# Designing an antibody Fv against a MerR family transcriptional regulator

The target is a MerR family transcriptional regulator from Bacteroidota, possibly one domain of it. MerR proteins are typically DNA-binding regulators of transcription.

Target sequence: METDQLIAADKFCTYYNVEYTFVESLEEIGLLETIFVKETQFIHIPELHKIERMLRLHDDLAINAEGIGAVHTLLDQMELMKLEIINLKNKLRFYEERH

The binder is an antibody Fv, and its starting sequence is the first parent.

Starting design: VH: QVQLVQSGAEVKKPGSSVKVSCKASGGSLRSYYISWVRQAPGQGLEWMGWIFPLYDRTNYAQKFQGRVIITADESSNTAYMELNSLKSEDTAVYYCAKRYYENIYEGVYKITRALGIWGQGTMVTVSS VL: DIVLTQTPLSLPVSLGDQASISCRSSQSLLASNGINNLHWYLQKPGQSPKLLIYKASNRFSGVPDRFSGSGSGTDFTLKISRVEAEDLGVYFCSQSFKIRTYTFGAGTKLELK

The two are predicted to dock like this:
């Protein structure tokens, strides 16, 4: 875990203008992790672009934590489907080139 | 090593209040999630709420909303659970418990949601 | 609320037996990061509960390796490969999937035949 991917929880809340309850909600659905270093709480964000997307949904559409979780799940499923489409296209091209 | 020591047993009349203390040692209460869990005689475990003093966060089970107040005094390193309007069905052992902080590197901990350290329990008996 | 159903409620054993305890959740406890928020506790008579297994399969510090947890989503199992006298008591599963609401199973009493 690299320290340059850690943000103090109070600074995260200040920077994004959110209450700590929002951090709790994102941790609940698994989009961030909290850790302690010397009794200071830090947030580890593996995929910052996902958090920023969820912040826009929260700010712009007033989507609650459960709604954010559902959107996250659907977007992940869409990415898996895109990858499968690419895989099937690659298999089809290979098959067509042999025949 | 973190330990939680609770106040002694209490006998209360219906309609009164009880305030159970939970003193932490081996670390600062400010950075702890402290839950309160009760167990009626011969029954299972029932979560009441938690406190996280670092960000002034509390959360209560819906069943106890309006009757339970969980507080922390950082100067004495002690958490408190106050239960108001006591009834006979509130007779139980009341536990405080701290979330397990898993060490991943020296001085670096990840908070789990499991309750790793429990106080010894406080028997509260409500009878007329 | 998330309901946890433990089976059996009473499990008579002889020392040295294998024991298996089931916990079924009314909702999936698998978070988007792959973590199952299901924990196991042992409460011996007259004592506080003690953590045995956290996040479905991780043994807590000092817990013997004869204890193992498994399962994902809605179905979880605690196994004891060789029951010892110190293992007797009541086993509880607990969910922490929603951090605002913890729930516990009703308990499984592991007792001598």
């Amino acid at each position: 875990m690299e320290t340059d991917q850690l943000i103090a929880a109070d600074k995260f809340c200040t920077y994004y203008n959110v209450e700590y309850t929002f951090v709790e909600s994102l941790e609940e659905i698994g989009l961030l992790e909290t850790i302690f270093v010397k009794e200071t709480q830090f947030i580890h964000i593996p995929e910052l672009h996902k958090i920023e997307r969820m912040l826009r949904l929260h700010d712009d559409l007033a989507i609650n934590a459960e709604g954010i979780g559902a959107v996250h799940t659907l977007l992940d499923q869409m990415e898996l489907m895109k990858l499968e489409i690419i895989n099937l296209k690659n298999k089809l091209r290979f098959y067509e080139e042999r025949h | 090593q973190v330990q939680l020591v609770q106040s002694g047993a209490e006998v209360k009349k219906p309609g009164s209040s009880v305030k159970v203390s939970c003193k932490a040692s081996g670390g600062s209460l400010r950075s702890y999630y402290i839950s309160w869990v009760r167990q009626a005689p011969g029954q299972g475990l029932e979560w009441m709420g938690w406190i996280f003093p670092l960000y002034d966060r509390t959360n209560y089970a819906q069943k106890f909303q309006g009757r339970v107040i969980i507080t922390a005094d950082e100067s004495s390193n002690t958490a408190y659970m106050e239960l108001n309007s006591l009834k006979s069905e509130d007779t139980a052992v009341y536990y405080c418990a701290k979330r397990y902080y898993e060490n991943i590197y020296e001085g670096v901990y990840k908070i789990t949601r499991a309750l790793g350290i429990w106080g010894q329990g406080t028997m509260v008996t409500v009878s007329s | 609320d998330i309901v946890l159903t433990q089976t059996p409620l009473s499990l008579p054993v002889s020392l040295g037996d294998q024991a298996s305890i089931s916990c079924r959740s009314s909702q999936s406890l698998l978070a988007s990061n792959g973590i199952n928020n299901l924990h196991w506790y042992l409460q011996k008579p007259g004592q506080s509960p003690k953590l045995l297994i956290y996040k479905a399969s991780n043994r807590f510090s000092g817990v013997p390796d004869r204890f193992s947890g498994s399962g994902s989503g809605t179905d979880f199992t605690l196994k004891i490969s060789r029951v010892e006298a110190e293992d007797l008591g009541v086993y509880f599963c607990s969910q922490s999937f929603k951090i605002r609401t913890y729930t516990f199973g009703a308990g499984t009493k592991l007792e001598l035949k």

The site combines a helix running from Tyr20 to Ile29, the loop at Gly30 and Leu31, and a strand from Glu33 to Val37. Phe36 offers a greasy, aromatic surface, while Glu24, Glu27, Glu28 and Glu33 make the surroundings acidic. Binder residues carry H: or L: for heavy or light chain, numbered sequentially along each chain; residues without a prefix belong to the target. Every structure and every binding outcome below is a computed estimate that only experiments could confirm.

## 1. H:Y105D + L:N33D

In the parent, H:Tyr105 in CDR-H3 has no steady target contact, and L:Asn33 in CDR-L1 packs against Gly30. Computed binding stays level, so the parent is kept. H:Asp105 still finds no partner, and L:Asp33 loses the Gly30 contact. That contact probably contributes little by itself.

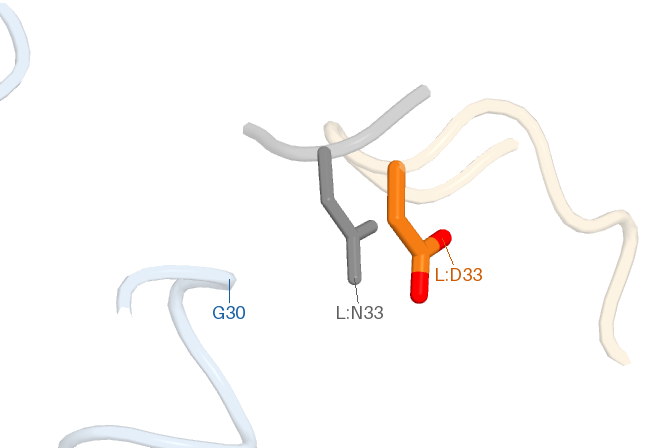
L:N33D near Gly30, with the old side chain in gray, the new one in orange and target residues in blue. Each close-up shows one of several predicted models, with close polar atoms joined by dashes; the text follows the consensus of the predictions, so the two can differ.

## 2. H:W50A + L:K98N

H:Trp50 in CDR-H2 only grazes Glu24, and L:Lys98 in CDR-L3 only grazes Glu28. The calculation sees no real difference, and the parent stands. H:Ala50 touches nothing steadily and L:Asn98 still just brushes Glu28. Nearby, H:Arg113 hydrogen-bonds to the backbone of Glu28, and L:Ile99 packs on Glu28 and bonds to it through its own backbone. These gains may offset what the edits remove.

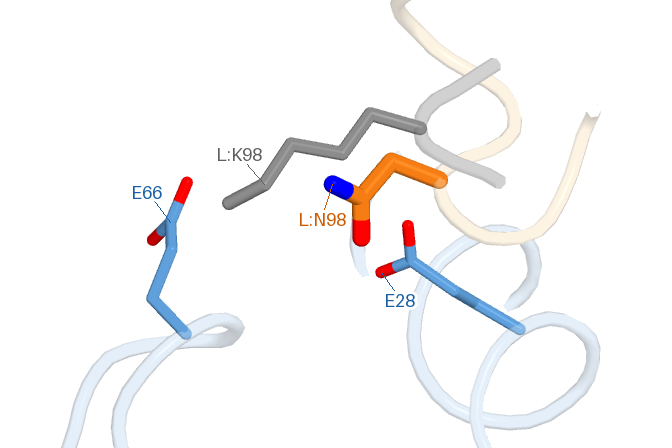
L:K98N beside Glu28 and Glu66.

## 3. H:S31G + H:G107Q

H:Ser31 in CDR-H1 packs on Phe36. H:Gly107 in CDR-H3 makes only slight contact with Phe36, Val37 and Lys38. Predicted binding is unchanged, and neither edit is carried forward. H:Gly31 keeps only a light touch on Phe36, whereas H:Gln107 packs on Lys38 and forms a backbone-to-backbone hydrogen bond with it. One change may balance the other, though the pair cannot show this.

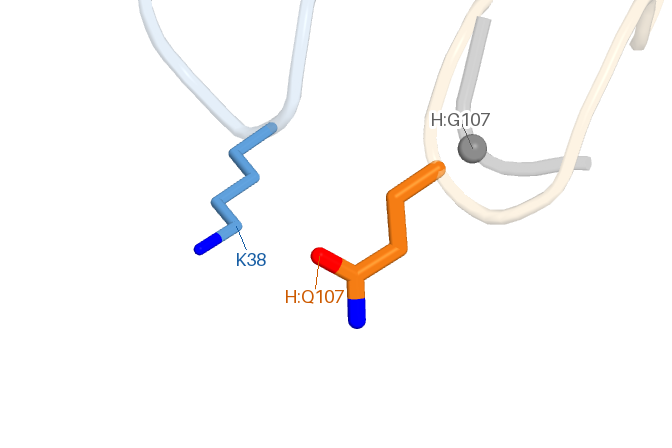
H:G107Q beside Lys38.

## 4. H:S31A + L:R100W

H:Ser31 packs on Phe36, and L:Arg100 in CDR-L3 forms a salt bridge with Glu28. This candidate ranks level with the parent, which remains in place. H:Ala31 still packs on Phe36, and L:Trp100 packs on Glu28 without the ionic pairing. Broad aromatic contact may make up for the lost charge pair.

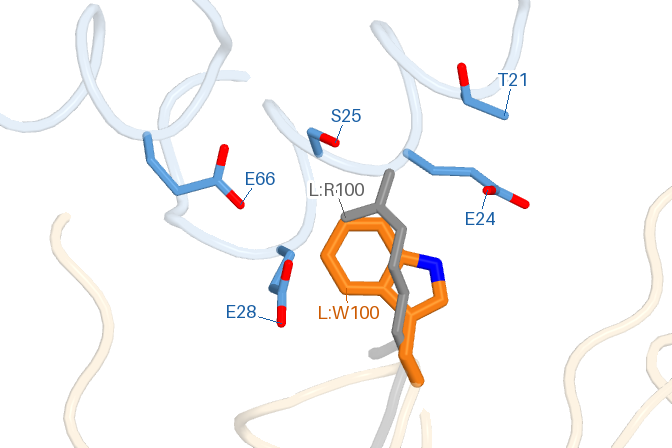
L:R100W among Thr21, Glu24, Ser25, Glu28 and Glu66.

## 5. H:R57L + L:I99H

H:Arg57 in CDR-H2 packs on Tyr20, Thr21 and Glu24, with a salt bridge to Glu24. L:Ile99 in CDR-L3 lightly touches Glu24 and Glu28. The combination is neither favored nor disfavored by the calculation, and the parent stays. H:Leu57 keeps Tyr20 and Thr21 but cannot pair with the acid. H:Tyr33 now hydrogen-bonds to Glu24 and H:Trp50 packs on it, while L:His99 gives a backbone hydrogen bond to Glu28. H:Arg113 loses its bond to the Glu27 backbone. The new polar contacts may compensate for the missing charge.

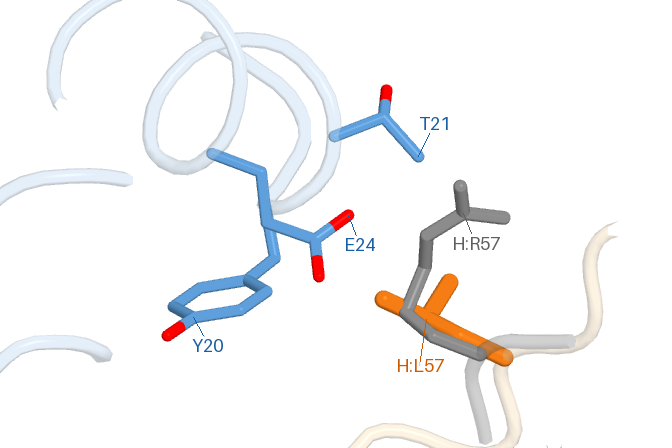
H:R57L facing Tyr20, Thr21 and Glu24.

## 6. H:Y101F + L:F97S

H:Tyr101 in CDR-H3 packs on Phe36, and L:Phe97 in CDR-L3 has marginal contact with Glu28. Computed binding holds steady, leaving the parent as it was. H:Phe101 packs on Phe36 just as before, and L:Ser97 remains marginal. L:Ile99 gains packing and a backbone hydrogen bond at Glu28. At position 101 the aromatic ring seems to matter more than the hydroxyl.

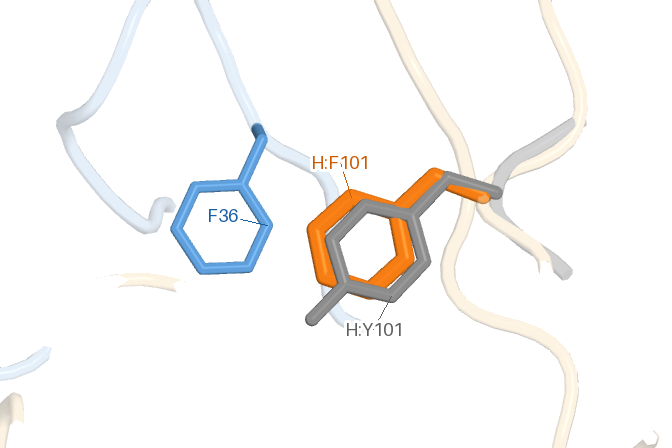
H:Y101F against Phe36.

## 7. H:Y33N + H:F52S

H:Tyr33 in CDR-H1 lightly touches Tyr20 and Glu24. H:Phe52 in CDR-H2 packs on Tyr20, Phe36 and Gln41. This pair is predicted to weaken binding greatly, so both edits are dropped. The model no longer places either residue reliably, and no new contacts can be read from it. Two aromatic side chains give way to small polar ones, which probably strips greasy contact from the site. The parent's contacts point to H:Phe52 as the larger loss, but the edits are not separated.

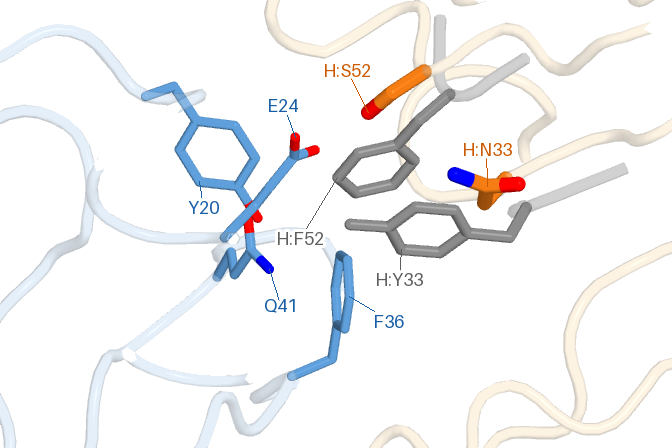
H:Y33N and H:F52S near Tyr20, Glu24, Phe36 and Gln41.

## 8. H:G107N + H:K110R

H:Gly107 makes only slight contact with Phe36, Val37 and Lys38. H:Lys110, also in CDR-H3, forms a salt bridge with Glu33 and packs on Ile35. Computed binding goes up, and both edits enter the new parent. H:Asn107 packs on Lys38 and pairs with it backbone to backbone. H:Arg110 keeps the salt bridge but not the Ile35 packing, and H:Tyr105 now packs on Met1. A positive charge still suits Glu33. H:Gln107 earlier made the same Lys38 contacts without a gain, so those contacts alone do not explain the result.

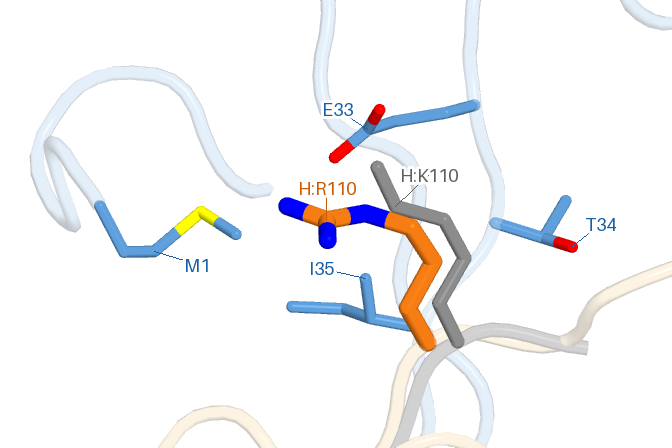
H:K110R near Met1, Glu33, Thr34 and Ile35.

## 9. L:S32L + L:F97K

L:Ser32 in CDR-L1 hydrogen-bonds to the backbone of Ile29 and to His72, while L:Phe97 merely brushes Glu28. The calculation favors this candidate, which becomes the parent with both edits. L:Leu32 packs on Ile29, Gly30, Leu31 and Gly69, and shares a backbone-to-backbone hydrogen bond with Ile29. L:Lys97 still only brushes Glu28, and H:Arg113 adds contact there. Greasy packing by leucine is a likely contributor, although the edits were not tested apart.

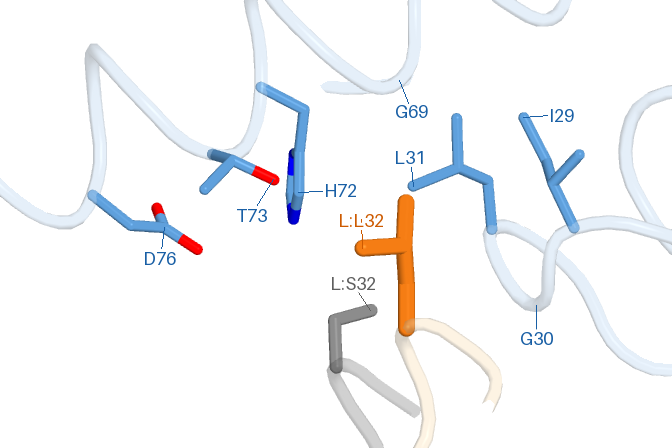
L:S32L among Ile29, Gly30, Leu31, Gly69, His72, Thr73 and Asp76.

## 10. H:Y55R + H:I111N

H:Tyr55 in CDR-H2 packs on Ala9, Asp10, Tyr20 and Gln41, and hydrogen-bonds to the Asp10 backbone. H:Ile111 in CDR-H3 packs on Phe36. The pair is predicted to strengthen binding, and both edits are carried forward. H:Arg55 forms a salt bridge with Asp10, packs on Tyr20 and hydrogen-bonds to Gln41. H:Asn111 trades Phe36 for a hydrogen bond to Glu27, while H:Arg57 loses its packing on Tyr20. New polar and charged pairing probably helps, but the credit is shared.

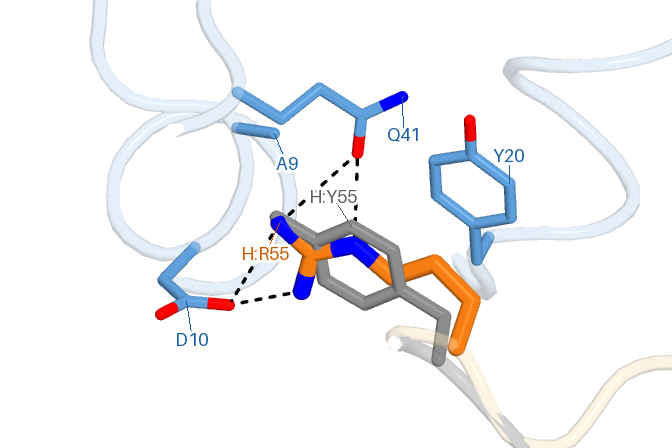
H:Y55R beside Ala9, Asp10, Tyr20 and Gln41.

## 11. H:S28T + H:L54V

H:Ser28 in CDR-H1 sits at the edge of Glu39, and H:Leu54 in CDR-H2 packs on Phe36 and Gln41. No meaningful shift is computed, and the parent remains. H:Thr28 stays at that edge, while the shorter H:Val54 makes no steady contact. The packing from position 54 therefore seems dispensable here.

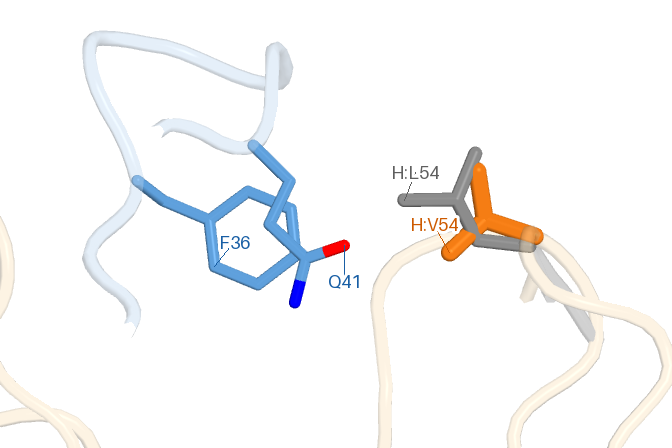
H:L54V near Phe36 and Gln41.

## 12. H:S31D + H:Y109W

H:Ser31 packs on Phe36, and H:Tyr109 in CDR-H3 shares a backbone-to-backbone hydrogen bond with it. Predicted binding barely moves, so the parent is retained. H:Asp31 still packs on Phe36. H:Trp109 keeps the backbone bond and adds packing on the same ring, yet this extra aromatic contact brings no computed gain. The contacts do not say why.

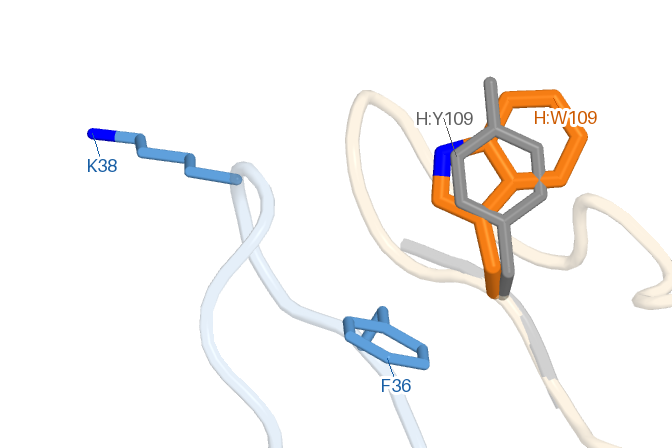
H:Y109W beside Phe36 and Lys38.

## 13. H:L54I + H:Y105D

H:Leu54 packs on Phe36 and Gln41, and H:Tyr105 now only grazes Met1. The candidate comes out even with the parent, which is kept. H:Ile54 holds Phe36 but not Gln41, and H:Asp105 has no steady contact. Both original contacts are probably minor.

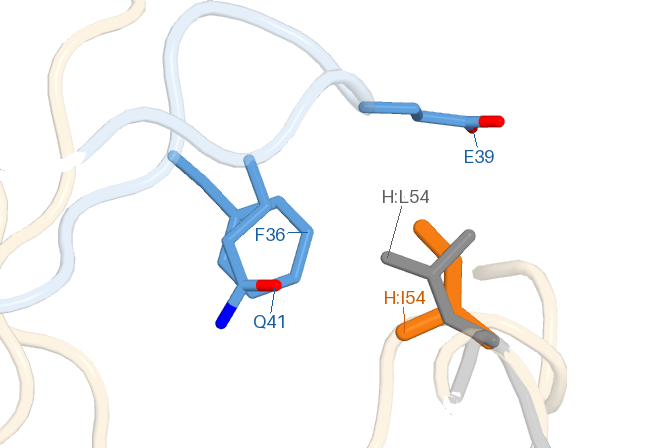
H:L54I near Phe36, Glu39 and Gln41.

## 14. H:S31D + L:R100K

H:Ser31 packs on Phe36. In this parent, L:Arg100 forms a salt bridge with Glu24 and hydrogen-bonds to Ser25 and the Thr21 backbone. Computed binding is essentially flat, and the parent stays. H:Asp31 keeps Phe36 but lies close to the like-charged Glu39. L:Lys100 retains only a faint touch on Glu28, and H:Phe52 loses Gln41. Why losing so many contacts costs so little is not clear from the model.

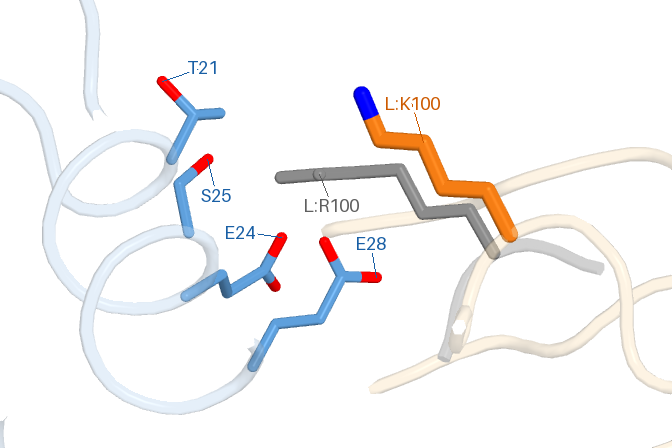
L:R100K among Thr21, Glu24, Ser25 and Glu28.

## 15. H:S28T + H:Y105K

H:Ser28 skirts Glu39, and H:Tyr105 skirts Met1. The calculation again finds no clear preference, so neither edit is adopted. H:Thr28 gains a hydrogen bond to Glu39, and H:Lys105 lightly touches Met1 and Thr3. Both positions probably lie at the margin of the interface.

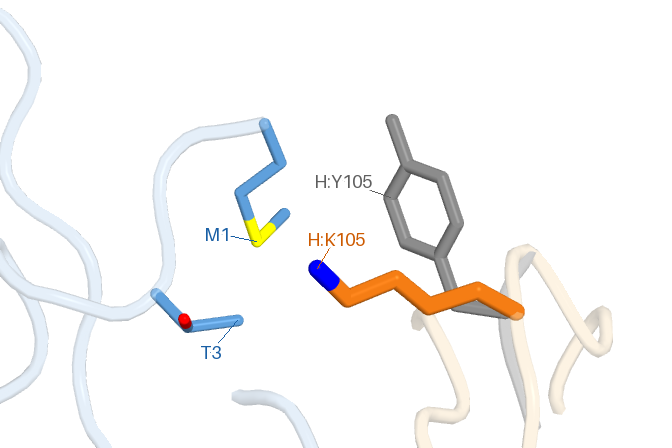
H:Y105K near Met1 and Thr3.

## 16. H:N111W + L:N33V

H:Asn111 hydrogen-bonds to Glu27, and L:Asn33 packs on Gly30. This candidate is strongly disfavored by the calculation, and the parent is unchanged. H:Trp111 keeps the Glu27 bond and adds packing on Glu27, Thr34 and Phe36, while L:Val33 still packs on Gly30. However, L:Leu32 loses its backbone bond to Ile29 and its packing on Gly30 and Leu31. The bulky tryptophan may disturb the fit, though L:N33V cannot be excluded as a cause.

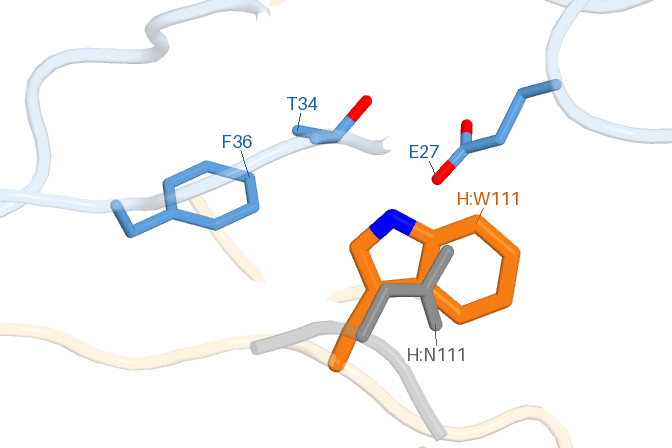
H:N111W beside Glu27, Thr34 and Phe36.

## The best design and what this target wants

The best design is candidate 10, which carries H:G107N, H:K110R, L:S32L, L:F97K, H:Y55R and H:I111N. It is predicted to bind far better than the start, with moderate confidence in its modelled interface.

Final design: VH: QVQLVQSGAEVKKPGSSVKVSCKASGGSLRSYYISWVRQAPGQGLEWMGWIFPLRDRTNYAQKFQGRVIITADESSNTAYMELNSLKSEDTAVYYCAKRYYENIYENVYRNTRALGIWGQGTMVTVSS VL: DIVLTQTPLSLPVSLGDQASISCRSSQSLLALNGINNLHWYLQKPGQSPKLLIYKASNRFSGVPDRFSGSGSGTDFTLKISRVEAEDLGVYFCSQSKKIRTYTFGAGTKLELK

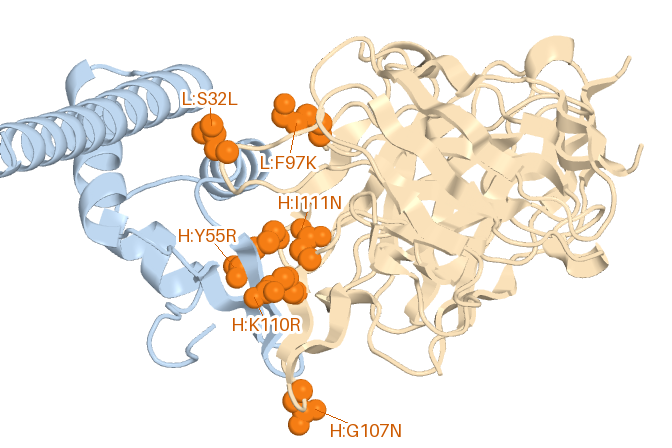
The whole final complex, target pale blue and binder pale orange, with side chains changed from the start as orange spheres.

The predictions favor an aromatic core on Phe36. H:Phe52 is the residue to protect, since replacing it and H:Tyr33 with small polar residues accompanies a large predicted loss. Position H:101 should stay aromatic, as tyrosine and phenylalanine rank alike.

Around that core, the predictions favor positive charge facing acid: arginine at H:110 for Glu33 and at H:55 for Asp10. A greasy leucine at L:32 suits Ile29 and its neighbouring loop. Each of these arrived with a partner edit, so its own share is unproven. Charge is not essential everywhere, because H:R57L, L:R100W and L:R100K all rank level in their pairs.

At H:111, asparagine belongs to the best design, while tryptophan appears in a strongly disfavored pair; bulk there is best avoided. Positions H:28, H:31, H:54 and H:105 tolerate the changes tried, so they offer freedom but little expected gain. More contact is not a reliable guide by itself: keep the aromatic core and the light-chain loop in place before adding anything new.